Engineer: The target is a STAS-like domain-containing protein from Rhodobacterales: MVIFVNGVVPSCDTAQQGYAVFKVLSNALSHSDKPIRVDFAHIPNVTSSFVNTAFIPLLDALPFDEIKRRVVVVGANRQIANMLRTRMSAHSQRKAVAA

The starting nanobody, numbered sequentially, is: QVQLQESGGGLVMTGGSLRLSCAVSGRTTDDLVMAWFRQAPGKEREFVSGMNLFTGSTYSADSVKDRFTISRDKTKNTVYLQMNSLKPEDTAVYYCAAIETFLNLEVYNPNQLDYWGQGTQVTVSS

Analyst: All structures and binding effects here come from computation rather than measurement.

Engineer: Would L103->G with L105->R, in the binder's CDR3, bind better or worse?

Analyst: Far worse, by prediction. Both leucines contact target V73, and L103 also meets target F55 and M88. The candidate has no reliable pose, but removing one hydrophobic side chain and charging the other plausibly suits this nonpolar patch poorly.

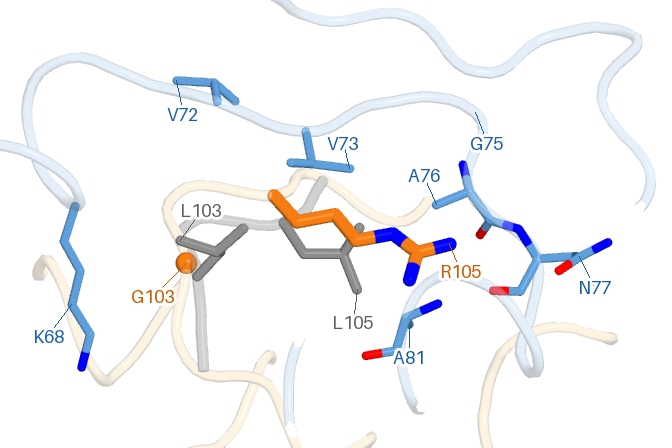
L103->G and L105->R overlaid on the earlier pose, with old side chains gray, new ones orange, and target residues including V72, V73 and A81 blue. Here and below, any dashes link polar atoms that lie close in one sampled model; only those that persist from model to model count as bonds in the text.

Engineer: Does I99->V with L113->H, also in CDR3, gain or lose affinity?

Analyst: It loses much of its predicted affinity. I99 grazes target R78 and A81, while L113's backbone hydrogen-bonds to R78. Histidine could keep that bond, and without a dependable pose the loss is unexplained.

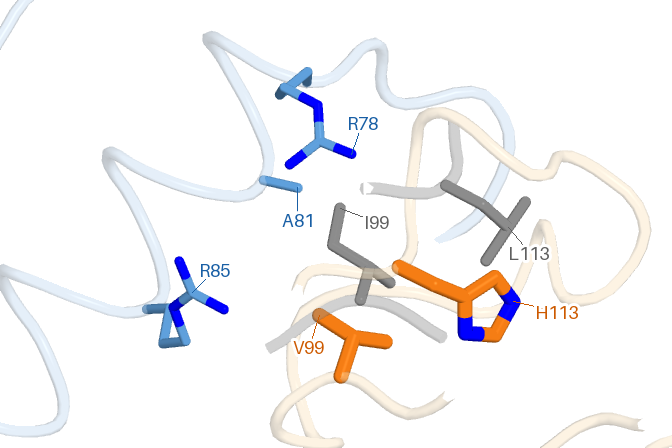
I99->V and L113->H beside target R78, A81 and R85.

Engineer: Summarise the consequence of F102->I with N104->V in that loop.

Analyst: Sharply reduced binding is predicted, with no settled pose. F102 nestles among target F64, R85, M88, S89 and S92, and N104 hydrogen-bonds to the backbone of target K68. Isoleucine may underfill the ring's space, and valine's side chain cannot hydrogen-bond. Either could matter.

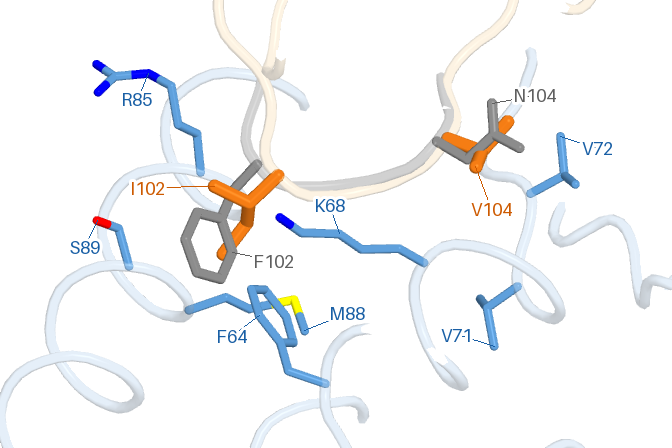
F102->I and N104->V with target F64, K68, V72 and M88.

Engineer: Does N104->F with L113->Y enhance binding?

Analyst: No, computed binding falls steeply, and the binder's placement is uncertain. Phenylalanine lacks N104's amide and might crowd its backbone pairing with target V73, though the tyrosine near target R78 could also contribute.

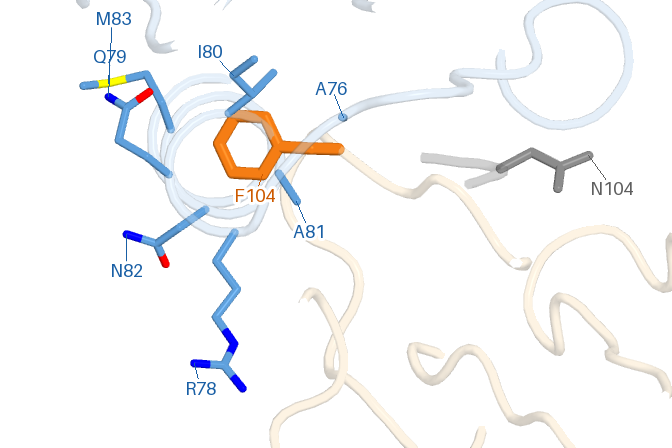
N104->F overlaid on the earlier pose, with target A76, R78 and A81.

Engineer: How would you classify I99->T with Y108->F, both in CDR3?

Analyst: Strongly affinity-reducing, as modelled. I99 only brushes target R78 and A81, as Y108 does target R37. Such light contacts do not explain why no trustworthy pose emerges.

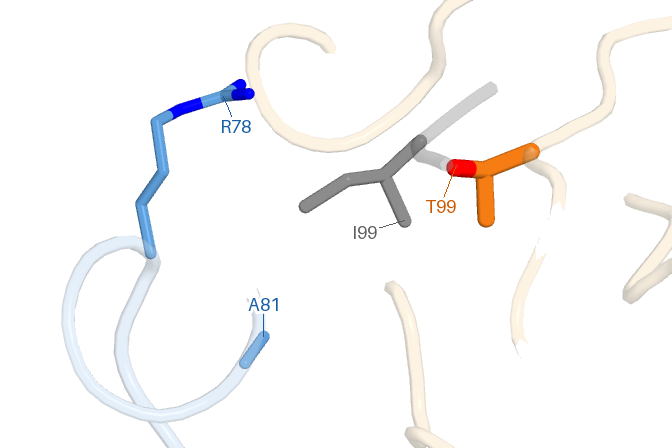
I99->T near target R78 and A81.

Engineer: Would E100->R with E106->D in CDR3 bind better or worse?

Analyst: Much worse in the prediction, which cannot place it reliably. E106 forms a salt bridge with target R37 and pairs backbones with target V73, and the shorter aspartate may not reach R37. Arginine at 100 could also repel target R85, which E100 skims.

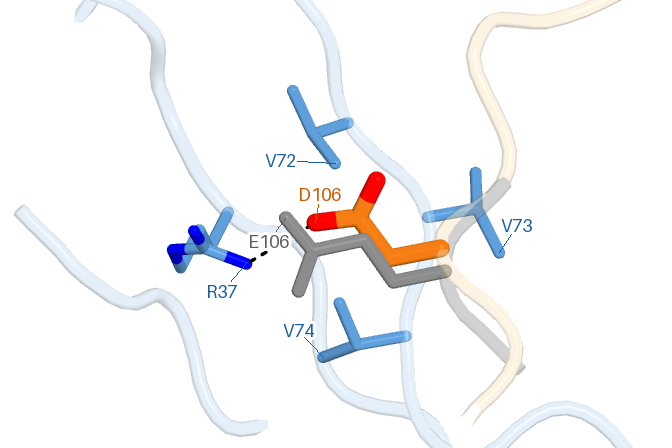
E106->D with target R37, V72, V73 and V74.

Engineer: Is affinity gained or lost with D31->N in CDR1 and T101->N in CDR3?

Analyst: A large loss is expected, and the pose is unresolved. Neutral asparagine cannot keep D31's salt bridge to target K68, which may contribute. T101 hardly meets target R85, but its share cannot be separated.

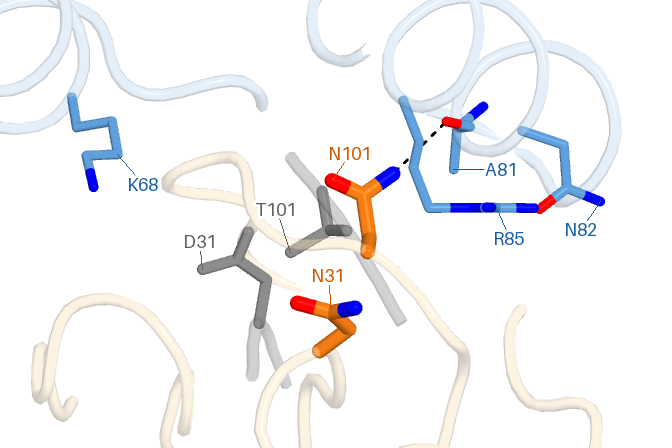
T101->N and D31->N with target K68, A81, N82 and R85.

Engineer: What follows from Y108->E with L113->E?

Analyst: Greatly reduced predicted binding, so the start remains the working design. Y108 lies by target R37 and L113 by target R78, where acids might seem attractive. No credible pose results, perhaps because the original side chains help shape CDR3.

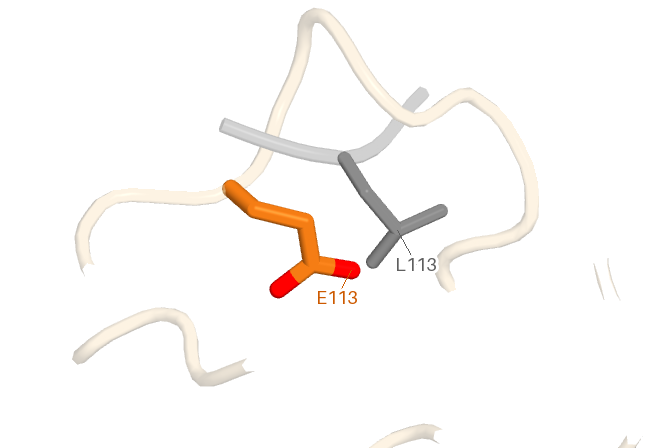
L113->E, with no target residue close enough to draw.

Engineer: Does T55->V in CDR2 with L105->M enhance binding?

Analyst: Yes, predicted binding improves, and this becomes the working design. V55 rests against target K68 as threonine does. M105 keeps target V73 and adds target A81, so its longer, flexible chain may fit this nonpolar surface better. Neither change can be credited alone.

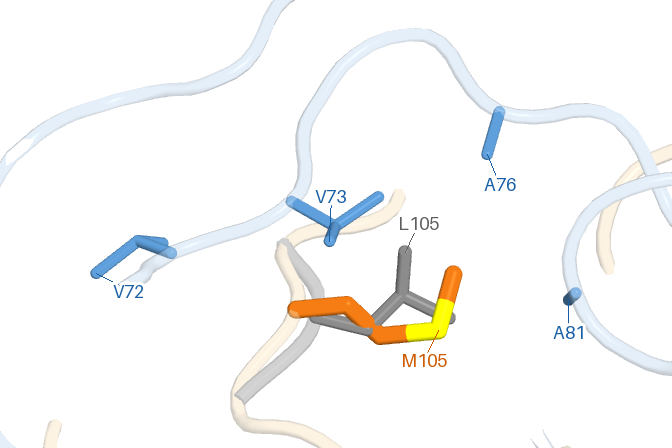
L105->M with target V72, V73, A76 and A81.

Engineer: Classify M105->L with Y108->K.

Analyst: Heavily affinity-reducing, by computation, with no clear pose. Restoring leucine may give up target A81, while lysine brings positive charge near target R37. Since leucine supports a pose in the starting design, the lysine is suspect.

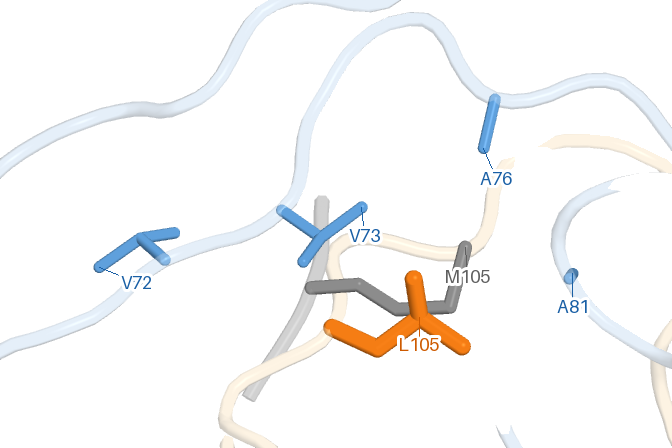
M105->L with target V72, V73, A76 and A81.

Engineer: Would T101->F alone bind better or worse?

Analyst: Far worse, as predicted. Threonine just reaches target R85, whereas phenylalanine lies against target V73, A81 and L84. The added contact does not help, possibly because the ring intrudes on surface that binder M105 already uses.

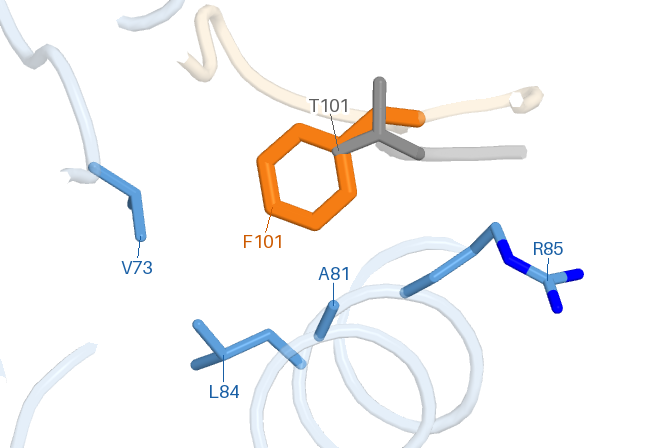
T101->F among target V73, A81, L84 and R85.

Engineer: Does V55->T with Y108->W gain or lose affinity?

Analyst: It loses modelled affinity. Position 55 touches target K68 either way, while tryptophan gives up tyrosine's faint contact with target R37. Valine may better suit the lysine's hydrocarbon stem, but either change could be responsible.

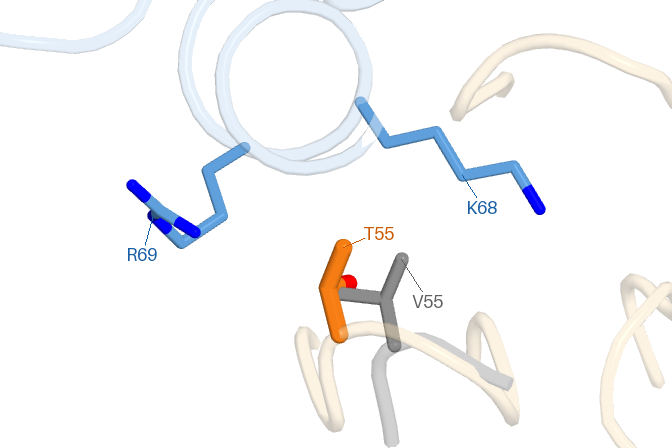
V55->T beside target K68 and R69.

Engineer: Summarise the effect of E100->P with N111->S in CDR3.

Analyst: Enhanced binding is predicted, and both join the working design. Before and after, position 100 leans on target R85 and position 111 grazes target R78, so contacts do not explain the gain. Proline might stiffen the loop in a useful shape.

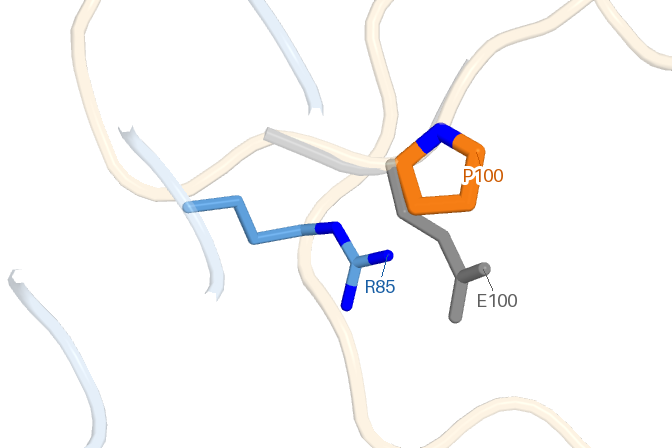
E100->P beside target R85.

Engineer: Does M105->Y enhance binding?

Analyst: No, it greatly reduces computed binding. Tyrosine keeps target V73 and A81 and adds A76, but binder I99 and N104 lose their packing against target R78 and V72, respectively. The rigid ring may displace the surrounding loop.

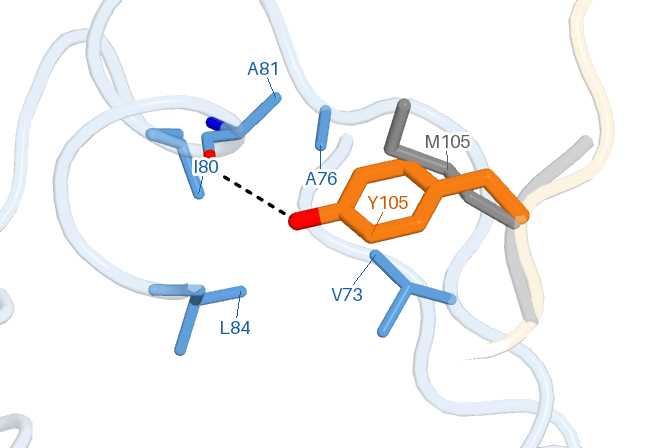
M105->Y with target V73, A76 and A81.

Engineer: How does F54->R in CDR2 classify?

Analyst: Affinity-enhancing in the prediction, so it enters the working design. Both side chains lie against target K68, and arginine puts a like charge beside it, leaving the gain unexplained by contacts. Perhaps a flexible, water-friendly side chain suits this spot.

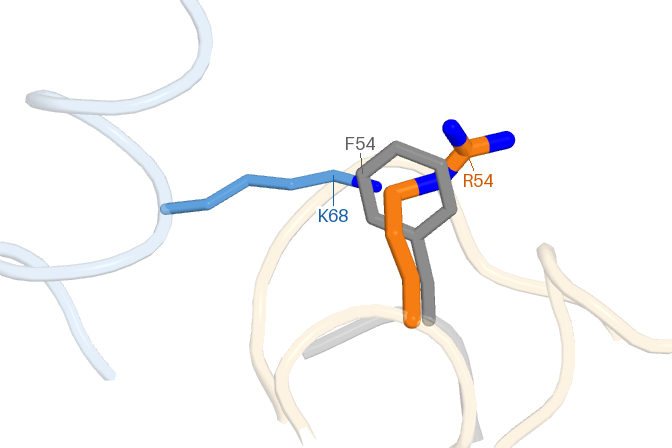
F54->R beside target K68.

Engineer: Would M34->V in CDR1 with N52->D in CDR2 bind better or worse?

Analyst: Worse, by prediction. Neither original residue steadily touches the target. D52 gains a salt bridge to target K68, but binder I99 stops packing against target R78, which may offset it.

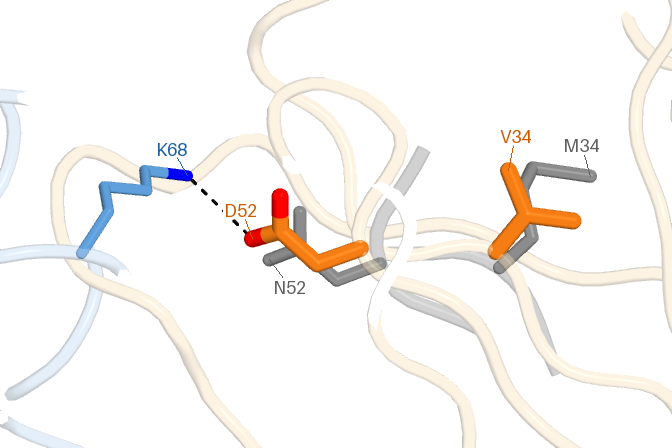
N52->D and M34->V with target K68.

Engineer: Does N52->D gain or lose affinity when paired with N109->G in CDR3?

Analyst: The expected loss is large. Neither asparagine has a steady target contact, nor does the glycine, and D52 only skims target V72. Binder L103 gains target L84, but V55 leaves target K68 and D114 loses its salt bridge to target R78, suggesting a shifted pose.

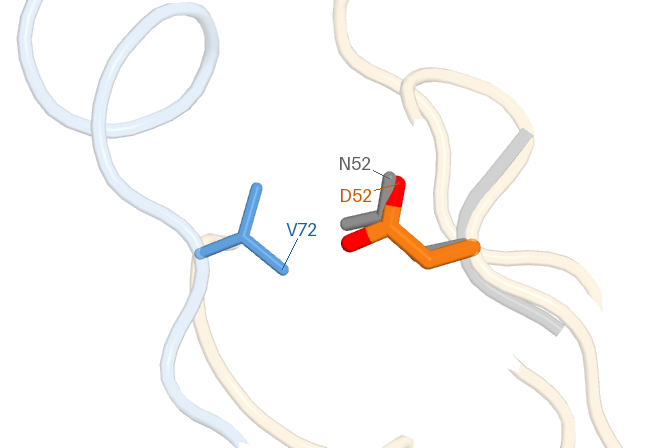
N52->D near target V72, with the old binder overlaid on the new pose.

Engineer: What is the consequence of T28->A in CDR1 with N52->D?

Analyst: Reduced binding, as modelled. Position 28 makes no lasting target contact. D52 packs and forms a salt bridge with target K68, and binder R54 trades its charge conflict for contact with target F64, yet I99 loses its packing on target R78. Every N52->D candidate falls behind, implicating aspartate without isolating it.

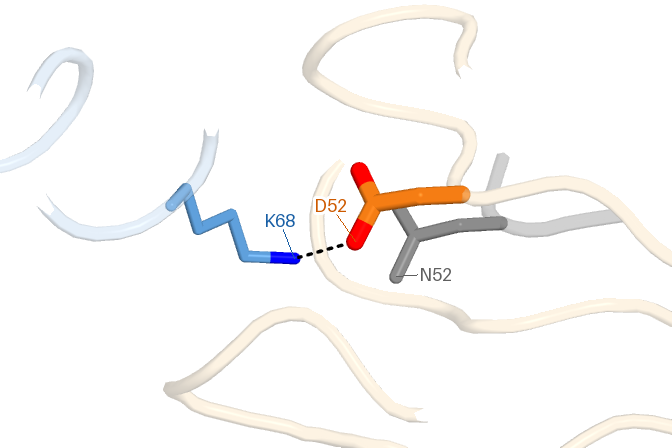
N52->D beside target K68.

Engineer: Does L113->G enhance binding?

Analyst: No, predicted binding drops sharply. Leucine scarcely touches target R78 in the working design. Glycine's backbone hydrogen-bonds to it, but binder I99 loses its packing there. Leucine may support the loop in a way flexible glycine cannot.

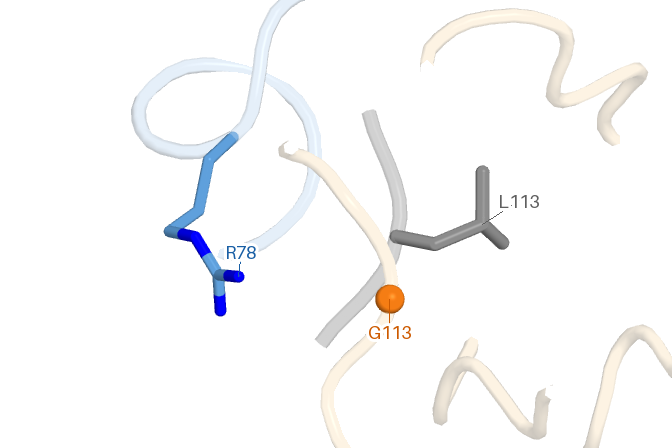
L113->G beside target R78.

Engineer: Which design comes out best overall?

Analyst: The one carrying F54->R, T55->V, E100->P, L105->M and N111->S, predicted to bind far better than the start, with a confidently modelled interface: QVQLQESGGGLVMTGGSLRLSCAVSGRTTDDLVMAWFRQAPGKEREFVSGMNLRVGSTYSADSVKDRFTISRDKTKNTVYLQMNSLKPEDTAVYYCAAIPTFLNMEVYNPSQLDYWGQGTQVTVSS

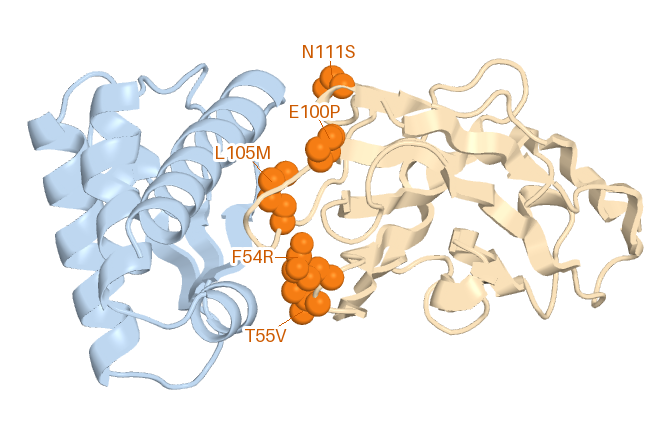
The final complex, with the target pale blue, the binder pale orange and the changed side chains as orange spheres.

Engineer: What does this target want from a binder?

Analyst: The predictions favor a hydrophobic CDR3 core: aromatic F102 against target L59, F64 and the helix from R85 to S92, aliphatic L103 against target F55, V73 and M88, and flexible M105 against target V73 and A81. Binder N104 and E106 pair with target V73's backbone, the amides of N104 and Q112 bond to the backbones of target K68 and A76, and acidic E106 and D114 meet target R37 and R78.

Around that core, they favor binder R54 and V55 beside target K68, P100 together with S111, and keeping I99, Y108 and L113, although much of this evidence comes from paired changes. They disfavor phenylalanine at 101, tyrosine at 105, glycine at 113 and probably aspartate at 52. New contacts that come at the cost of existing packing, especially binder I99 against target R78, go with weaker predicted binding.